User: The target is a CdiI immunity protein domain-containing protein from Bacillota: MQEFFNVNIEDELSNFLGGNFHQDIESPEQALQDYIDRQSKDWIQILIYCAESFLNSNLSDNEKEEFIESNAEIYFPAIELKPIEWLNNVVEQLKKAVITK

The starting antibody Fv, with heavy (HC) and light (LC) chains each numbered sequentially, is: VH: QVQLVQSGAEVKKPGSSVKVSCKASGYTFTDSIISWVRQAPGQGLEWIGGIDLSKDKTNYNAKFQGRVTITVDKSTTTAYMELSSLRSEDTAVYFCARTDDSNGFNPLDVWGQGTTVTVSS VL: DIQMTQSPSSLSASVGDRVTITCKASQSIYYFLAWYQQKPGKAPKFLIYAASSLHSGVPDRFSGSGSGTDFTLTISSLQPEDFATYFCQQGYDLPFTFGQGTKLEIK

All structures and outcomes here are computed predictions, and none is confirmed by experiment.

What does LC Leu94Val do in CDR-L3?

Reply: This mutant ranks about the same, so the parent sequence, meaning the best design so far, keeps leucine. The shorter valine still touches target Phe4 but no longer reaches Glu3.

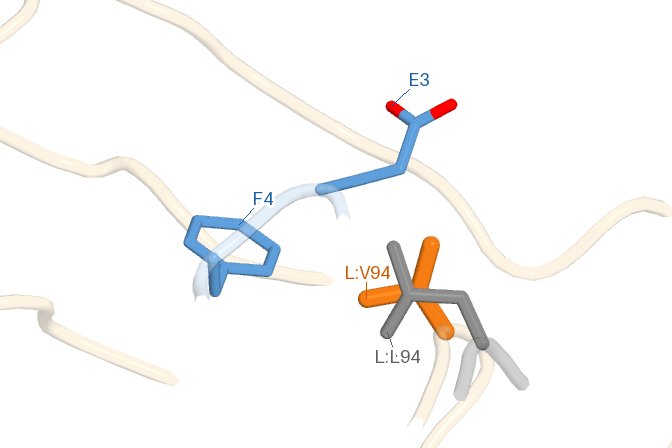
LC Leu94Val beside target Glu3 and Phe4, with the old side chain gray, the new one orange and target residues blue. In every panel, a dashed line is a polar contact in that particular model; the description keeps to bonds found in a majority of the models.

User: What about HC Lys57Phe, HC Phe105Val and LC Tyr31Ser together?

Reply: The mutant is predicted to bind far worse and is dropped. In the parent sequence, HC Lys57 forms a salt bridge with target Glu3, HC Phe105 rests on target Gln45 and Ile46, and LC Tyr31 covers target Gln45, Ile48 and Val98. Removing a charge and two rings plausibly weakens these anchors, but no reliable pose emerges and no single swap can be blamed.

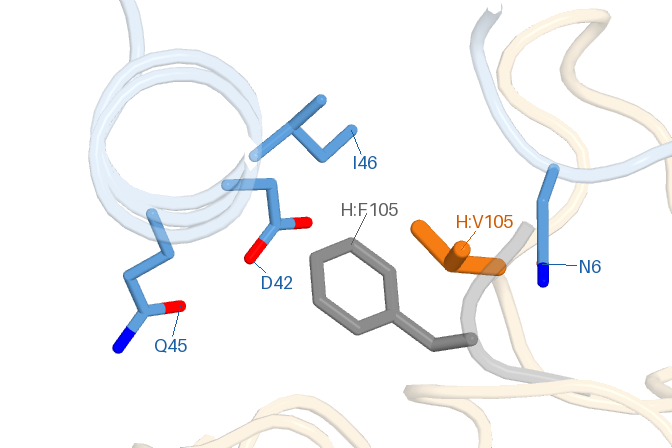
HC Phe105Val near target Asp42, Gln45 and Ile46.

User: And LC Ala50Val alone, in CDR-L2?

Reply: It ranks far lower, so alanine stays. The alanine's backbone hydrogen-bonds to target Gln45, suggesting a fit too close for branched valine. That is an inference, since the mutant cannot be placed confidently.

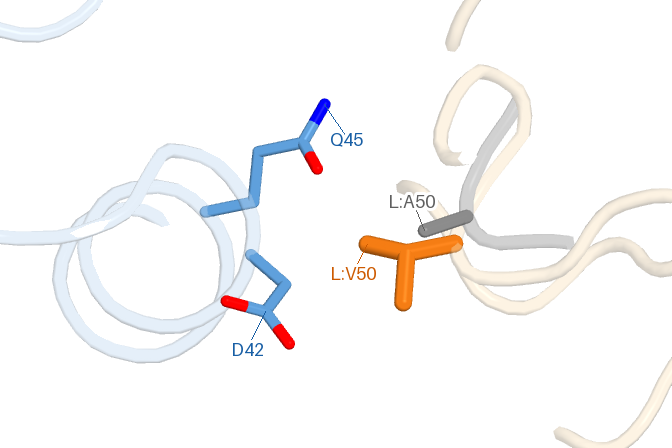
LC Ala50Val beside target Asp42 and Gln45.

User: How does HC Phe105Arg with LC Gly91Ala fare?

Reply: Predicted binding is far weaker, and neither swap is kept. Arginine puts a charge where a CDR-H3 ring meets target Gln45 and Ile46, while alanine adds bulk where glycine grazes target Gln2. Either could be harmful, and there is no dependable pose to consult.

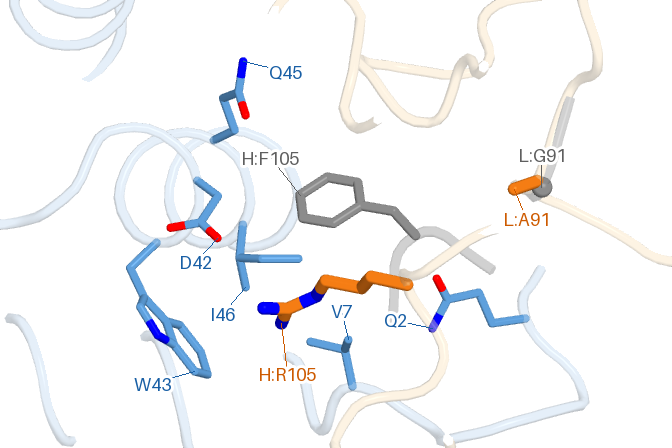
HC Phe105Arg and LC Gly91Ala laid onto the earlier pose, near target Gln2, Gln45 and Ile46.

User: What happens with HC Asp101Glu and LC Tyr92Val?

Reply: The mutant is predicted to bind better and becomes the parent sequence. HC Asp101 only brushes target Phe5, whereas the glutamate residue makes a backbone hydrogen bond with target Asn6. LC Val92 touches target Tyr49 as the tyrosine does, so a ring seems dispensable there.

Elsewhere, HC Asn106 and LC Leu94 gain contact with target Phe5, and LC Phe32 trades target Gln2 for Ile46. LC Ala50 loses its hydrogen bond, and LC Phe96 leaves target Phe4. The interface appears to resettle, with neither swap's share isolated.

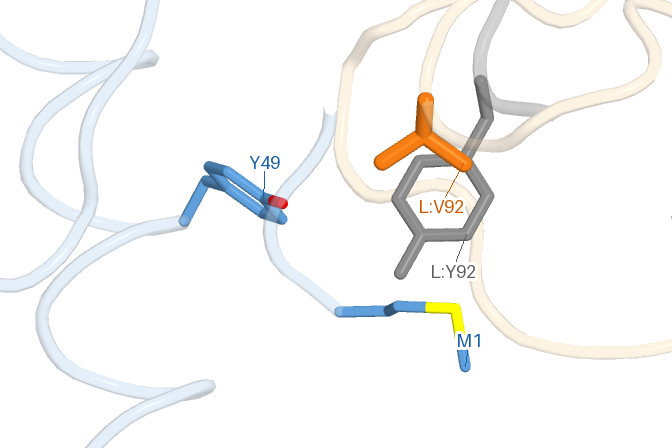
LC Tyr92Val with target Met1 and Tyr49.

User: What about LC Tyr30Ala and LC Tyr31Asp in CDR-L1?

Reply: This pair ranks far lower and is discarded. LC Tyr30 lies against target Tyr49 and Glu52, and LC Tyr31 against target Gln45, Ile48 and Val98. Small or charged replacements probably cannot cover this helical surface, though the mutant's placement is uncertain.

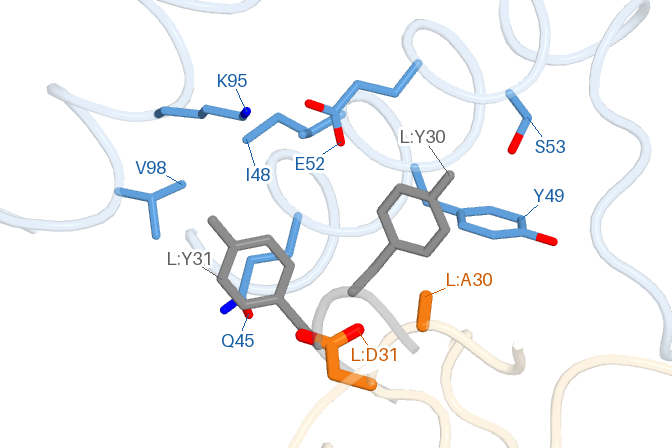
LC Tyr30Ala and Tyr31Asp near target Ile48, Tyr49, Glu52 and Val98.

User: And HC Asn106Ile, LC Ala50Tyr and LC Leu94Tyr?

Reply: Together they are predicted to bind far more weakly, so the parent sequence stands. There, HC Asn106 contacts target Phe5, LC Leu94 contacts target Phe4 and Phe5, and LC Ala50 skims target Asp42 and Gln45. Crowding at LC position 50 would fit the earlier valine result, but three swaps and no trustworthy pose leave the cause open.

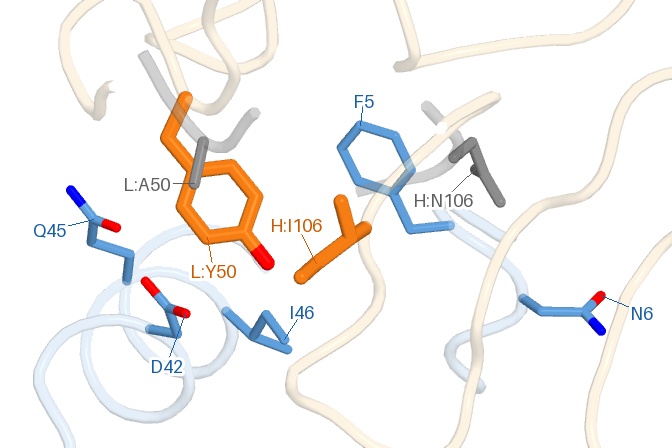
LC Ala50Tyr and HC Asn106Ile near target Phe5, Asp42 and Gln45.

User: What does LC Leu94Val do in the current parent sequence?

Reply: The ranking again hardly moves, and leucine stays. Valine keeps target Phe5 but gives up Phe4, and HC Glu101 loses its bond to target Asn6. Either aliphatic side chain seems adequate.

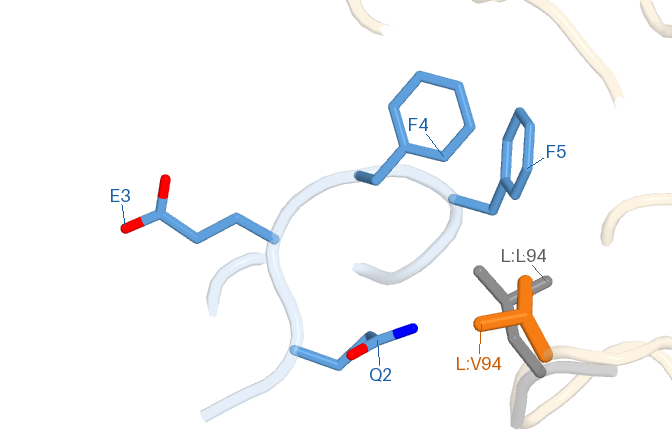
LC Leu94Val beside target Phe4 and Phe5.

User: How about HC Gly104Leu, LC Ser52Thr and LC Asp93Asn?

Reply: This mutant ranks higher, and all three swaps carry forward. Glycine in CDR-H3 scarcely reaches the target, while leucine nestles against target Asn6, Val7, Trp43 and Ile46, plausibly filling a largely hydrophobic hollow between loop and helix. LC Thr52 preserves the hydrogen bond to target Lys41, and LC Asn93 gains one to target Gln2, where aspartate has no steady partner.

Other contacts shift too: LC Tyr30 gains a bond to target Ser53, and LC Ser53 loses one to target Asp42. The credit belongs to the combination.

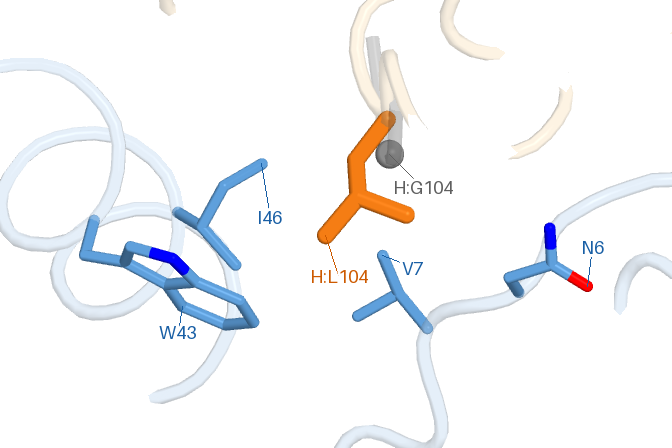
HC Gly104Leu among target Asn6, Val7, Trp43 and Ile46.

User: What does LC Asn93Thr do?

Reply: Predicted binding is essentially unchanged, so asparagine remains. The hydrogen bond to target Gln2 disappears, as does the salt bridge from HC Lys57 to target Glu3, which suggests neither is crucial.

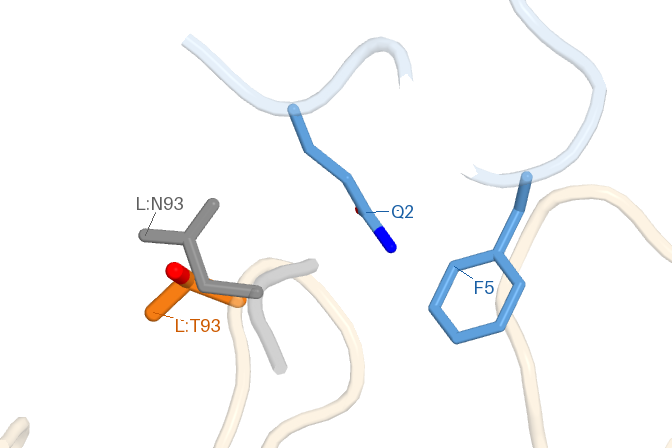
LC Asn93Thr with target Gln2 and Phe5.

User: And HC Asp52Asn in CDR-H2?

Reply: It is predicted to bind more tightly and joins the parent sequence. Aspartate simply leans on target Phe4. Asparagine keeps that contact and adds hydrogen bonds to the Phe4 backbone and target Asn6. Its amide can donate hydrogen bonds, unlike a carboxylate, which likely explains the gain. Nearby, HC Ser54 replaces HC Lys55 as a partner for target Asn6.

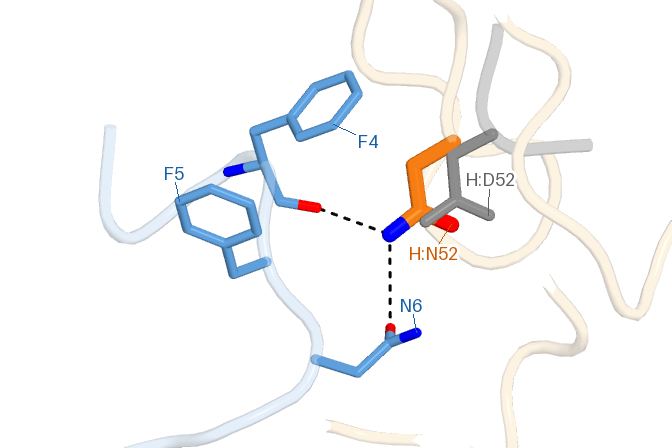
HC Asp52Asn beside target Phe4, Phe5 and Asn6.

User: What about HC Leu104Tyr with LC Asn93Phe?

Reply: The mutant ranks about level and is not adopted. Tyrosine meets the same target residues as leucine, so the extra bulk seems to add little. LC position 93 only grazes target Phe5 with either side chain.

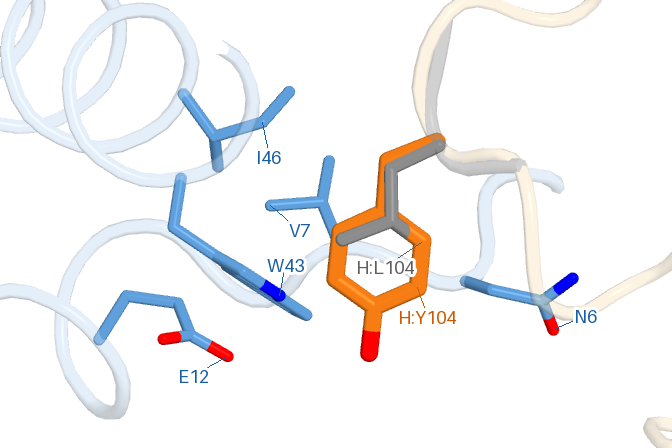
HC Leu104Tyr among target Asn6, Val7, Trp43 and Ile46.

User: How do HC Gly50Tyr and HC Asn52Thr fare?

Reply: They are predicted to bind far worse, and both are rejected. Both new side chains touch target Phe4, but the asparagine's hydrogen bonds vanish. So do those from HC Ser54 to target Asn6 and from HC Lys55 to the target backbone at Glu3 and Phe5. The missing amide, the tyrosine's bulk or both may disrupt this network.

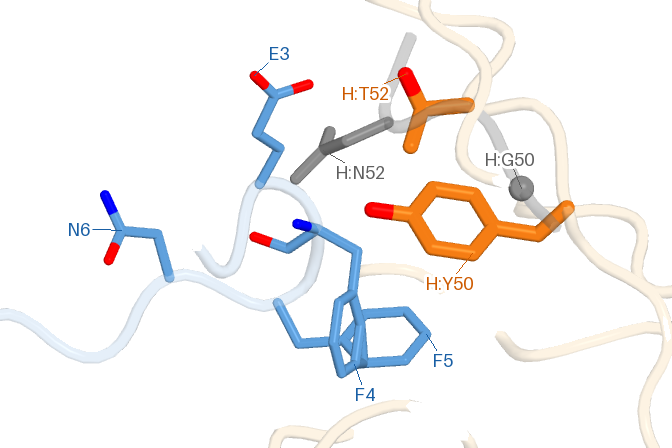
HC Gly50Tyr and Asn52Thr near target Glu3, Phe4, Phe5 and Asn6.

User: And HC Ile51Val with LC Tyr31Glu?

Reply: That mutant ranks lower, leaving the parent sequence unchanged. HC position 51 hardly meets target Phe4 either way. LC Glu31 retains target Gln45 but loses Ile48 and Val98, nonpolar partners that probably suit a carboxylate poorly. LC Thr52 also loses its bond to target Lys41, although LC Tyr30 gains one to target Glu52.

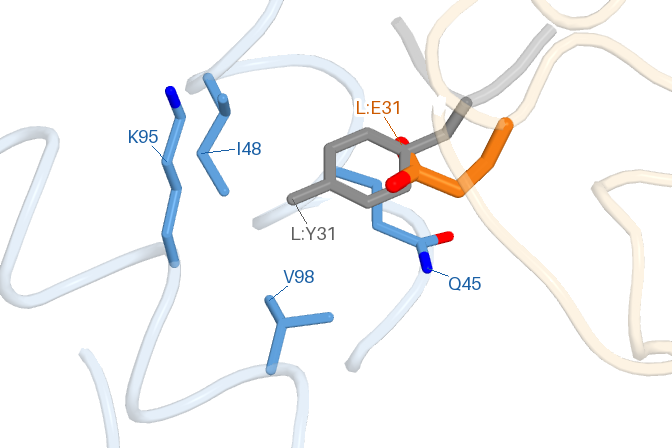
LC Tyr31Glu with target Gln45, Ile48, Lys95 and Val98.

User: What does LC Tyr31Leu do alone?

Reply: It is predicted to bind far more weakly, so tyrosine stays. Leucine also keeps only target Gln45. Hydrophobicity alone thus seems insufficient, and the long, flat ring is probably needed to reach target Ile48 and Val98.

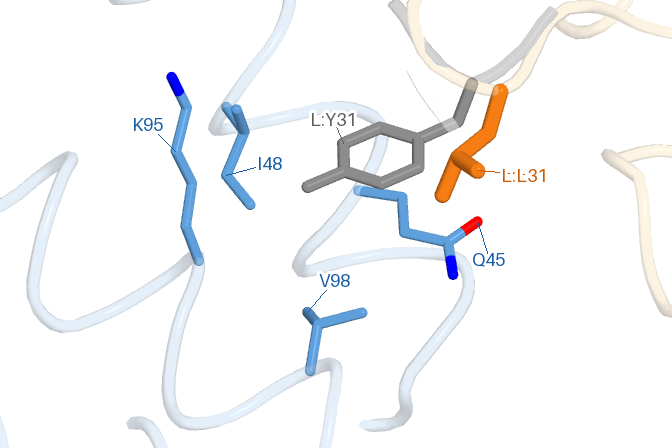
LC Tyr31Leu with target Gln45, Ile48, Lys95 and Val98.

User: What about LC Phe96Ile in CDR-L3?

Reply: It ranks much the same and is not carried forward. Isoleucine contacts target Phe5 as phenylalanine does, so aromaticity seems optional here. HC Lys57 slips off target Phe4 at no evident cost.

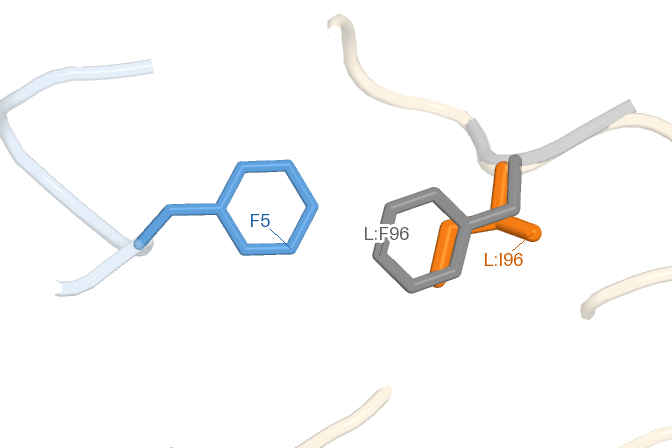
LC Phe96Ile beside target Phe5.

User: Which design is best overall?

Reply: The best carries HC Asp52Asn, Asp101Glu and Gly104Leu with LC Ser52Thr, Tyr92Val and Asp93Asn. It ranks far higher than the start and has a confidently modelled interface.

Its sequence is: VH: QVQLVQSGAEVKKPGSSVKVSCKASGYTFTDSIISWVRQAPGQGLEWIGGINLSKDKTNYNAKFQGRVTITVDKSTTTAYMELSSLRSEDTAVYFCARTDESNLFNPLDVWGQGTTVTVSS VL: DIQMTQSPSSLSASVGDRVTITCKASQSIYYFLAWYQQKPGKAPKFLIYAATSLHSGVPDRFSGSGSGTDFTLTISSLQPEDFATYFCQQGVNLPFTFGQGTKLEIK

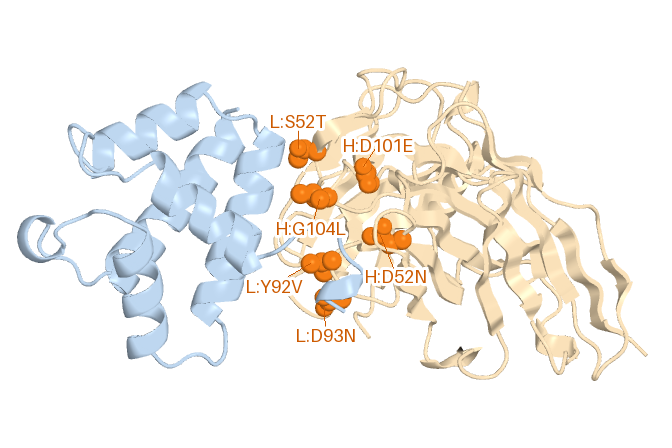
The final complex, with the target pale blue, the binder pale orange and side chains that differ from the start as orange spheres.

User: What does this target want from a binder?

Reply: The predictions favor gripping both its N-terminal segment and its helical face. Along target Glu3 to Asn6, they favor an amide at HC position 52, supported by hydrogen bonds from HC Ser54 and Lys55, with nonpolar side chains at LC positions 94 and 96 against target Phe5. Leucine or tyrosine at HC position 104 suits the patch around target Val7, Trp43 and Ile46.

On the helices, they most clearly favor LC Tyr31 across target Gln45, Ile48 and Val98. The rings of HC Phe105 and LC Tyr30 also look worth keeping, although that evidence comes from combined swaps. LC position 93 tolerates variety.

The predictions disfavor enlarging LC Ala50, replacing LC Tyr31 with a smaller or acidic residue, and trading the CDR-H2 hydrogen bonds for bulk.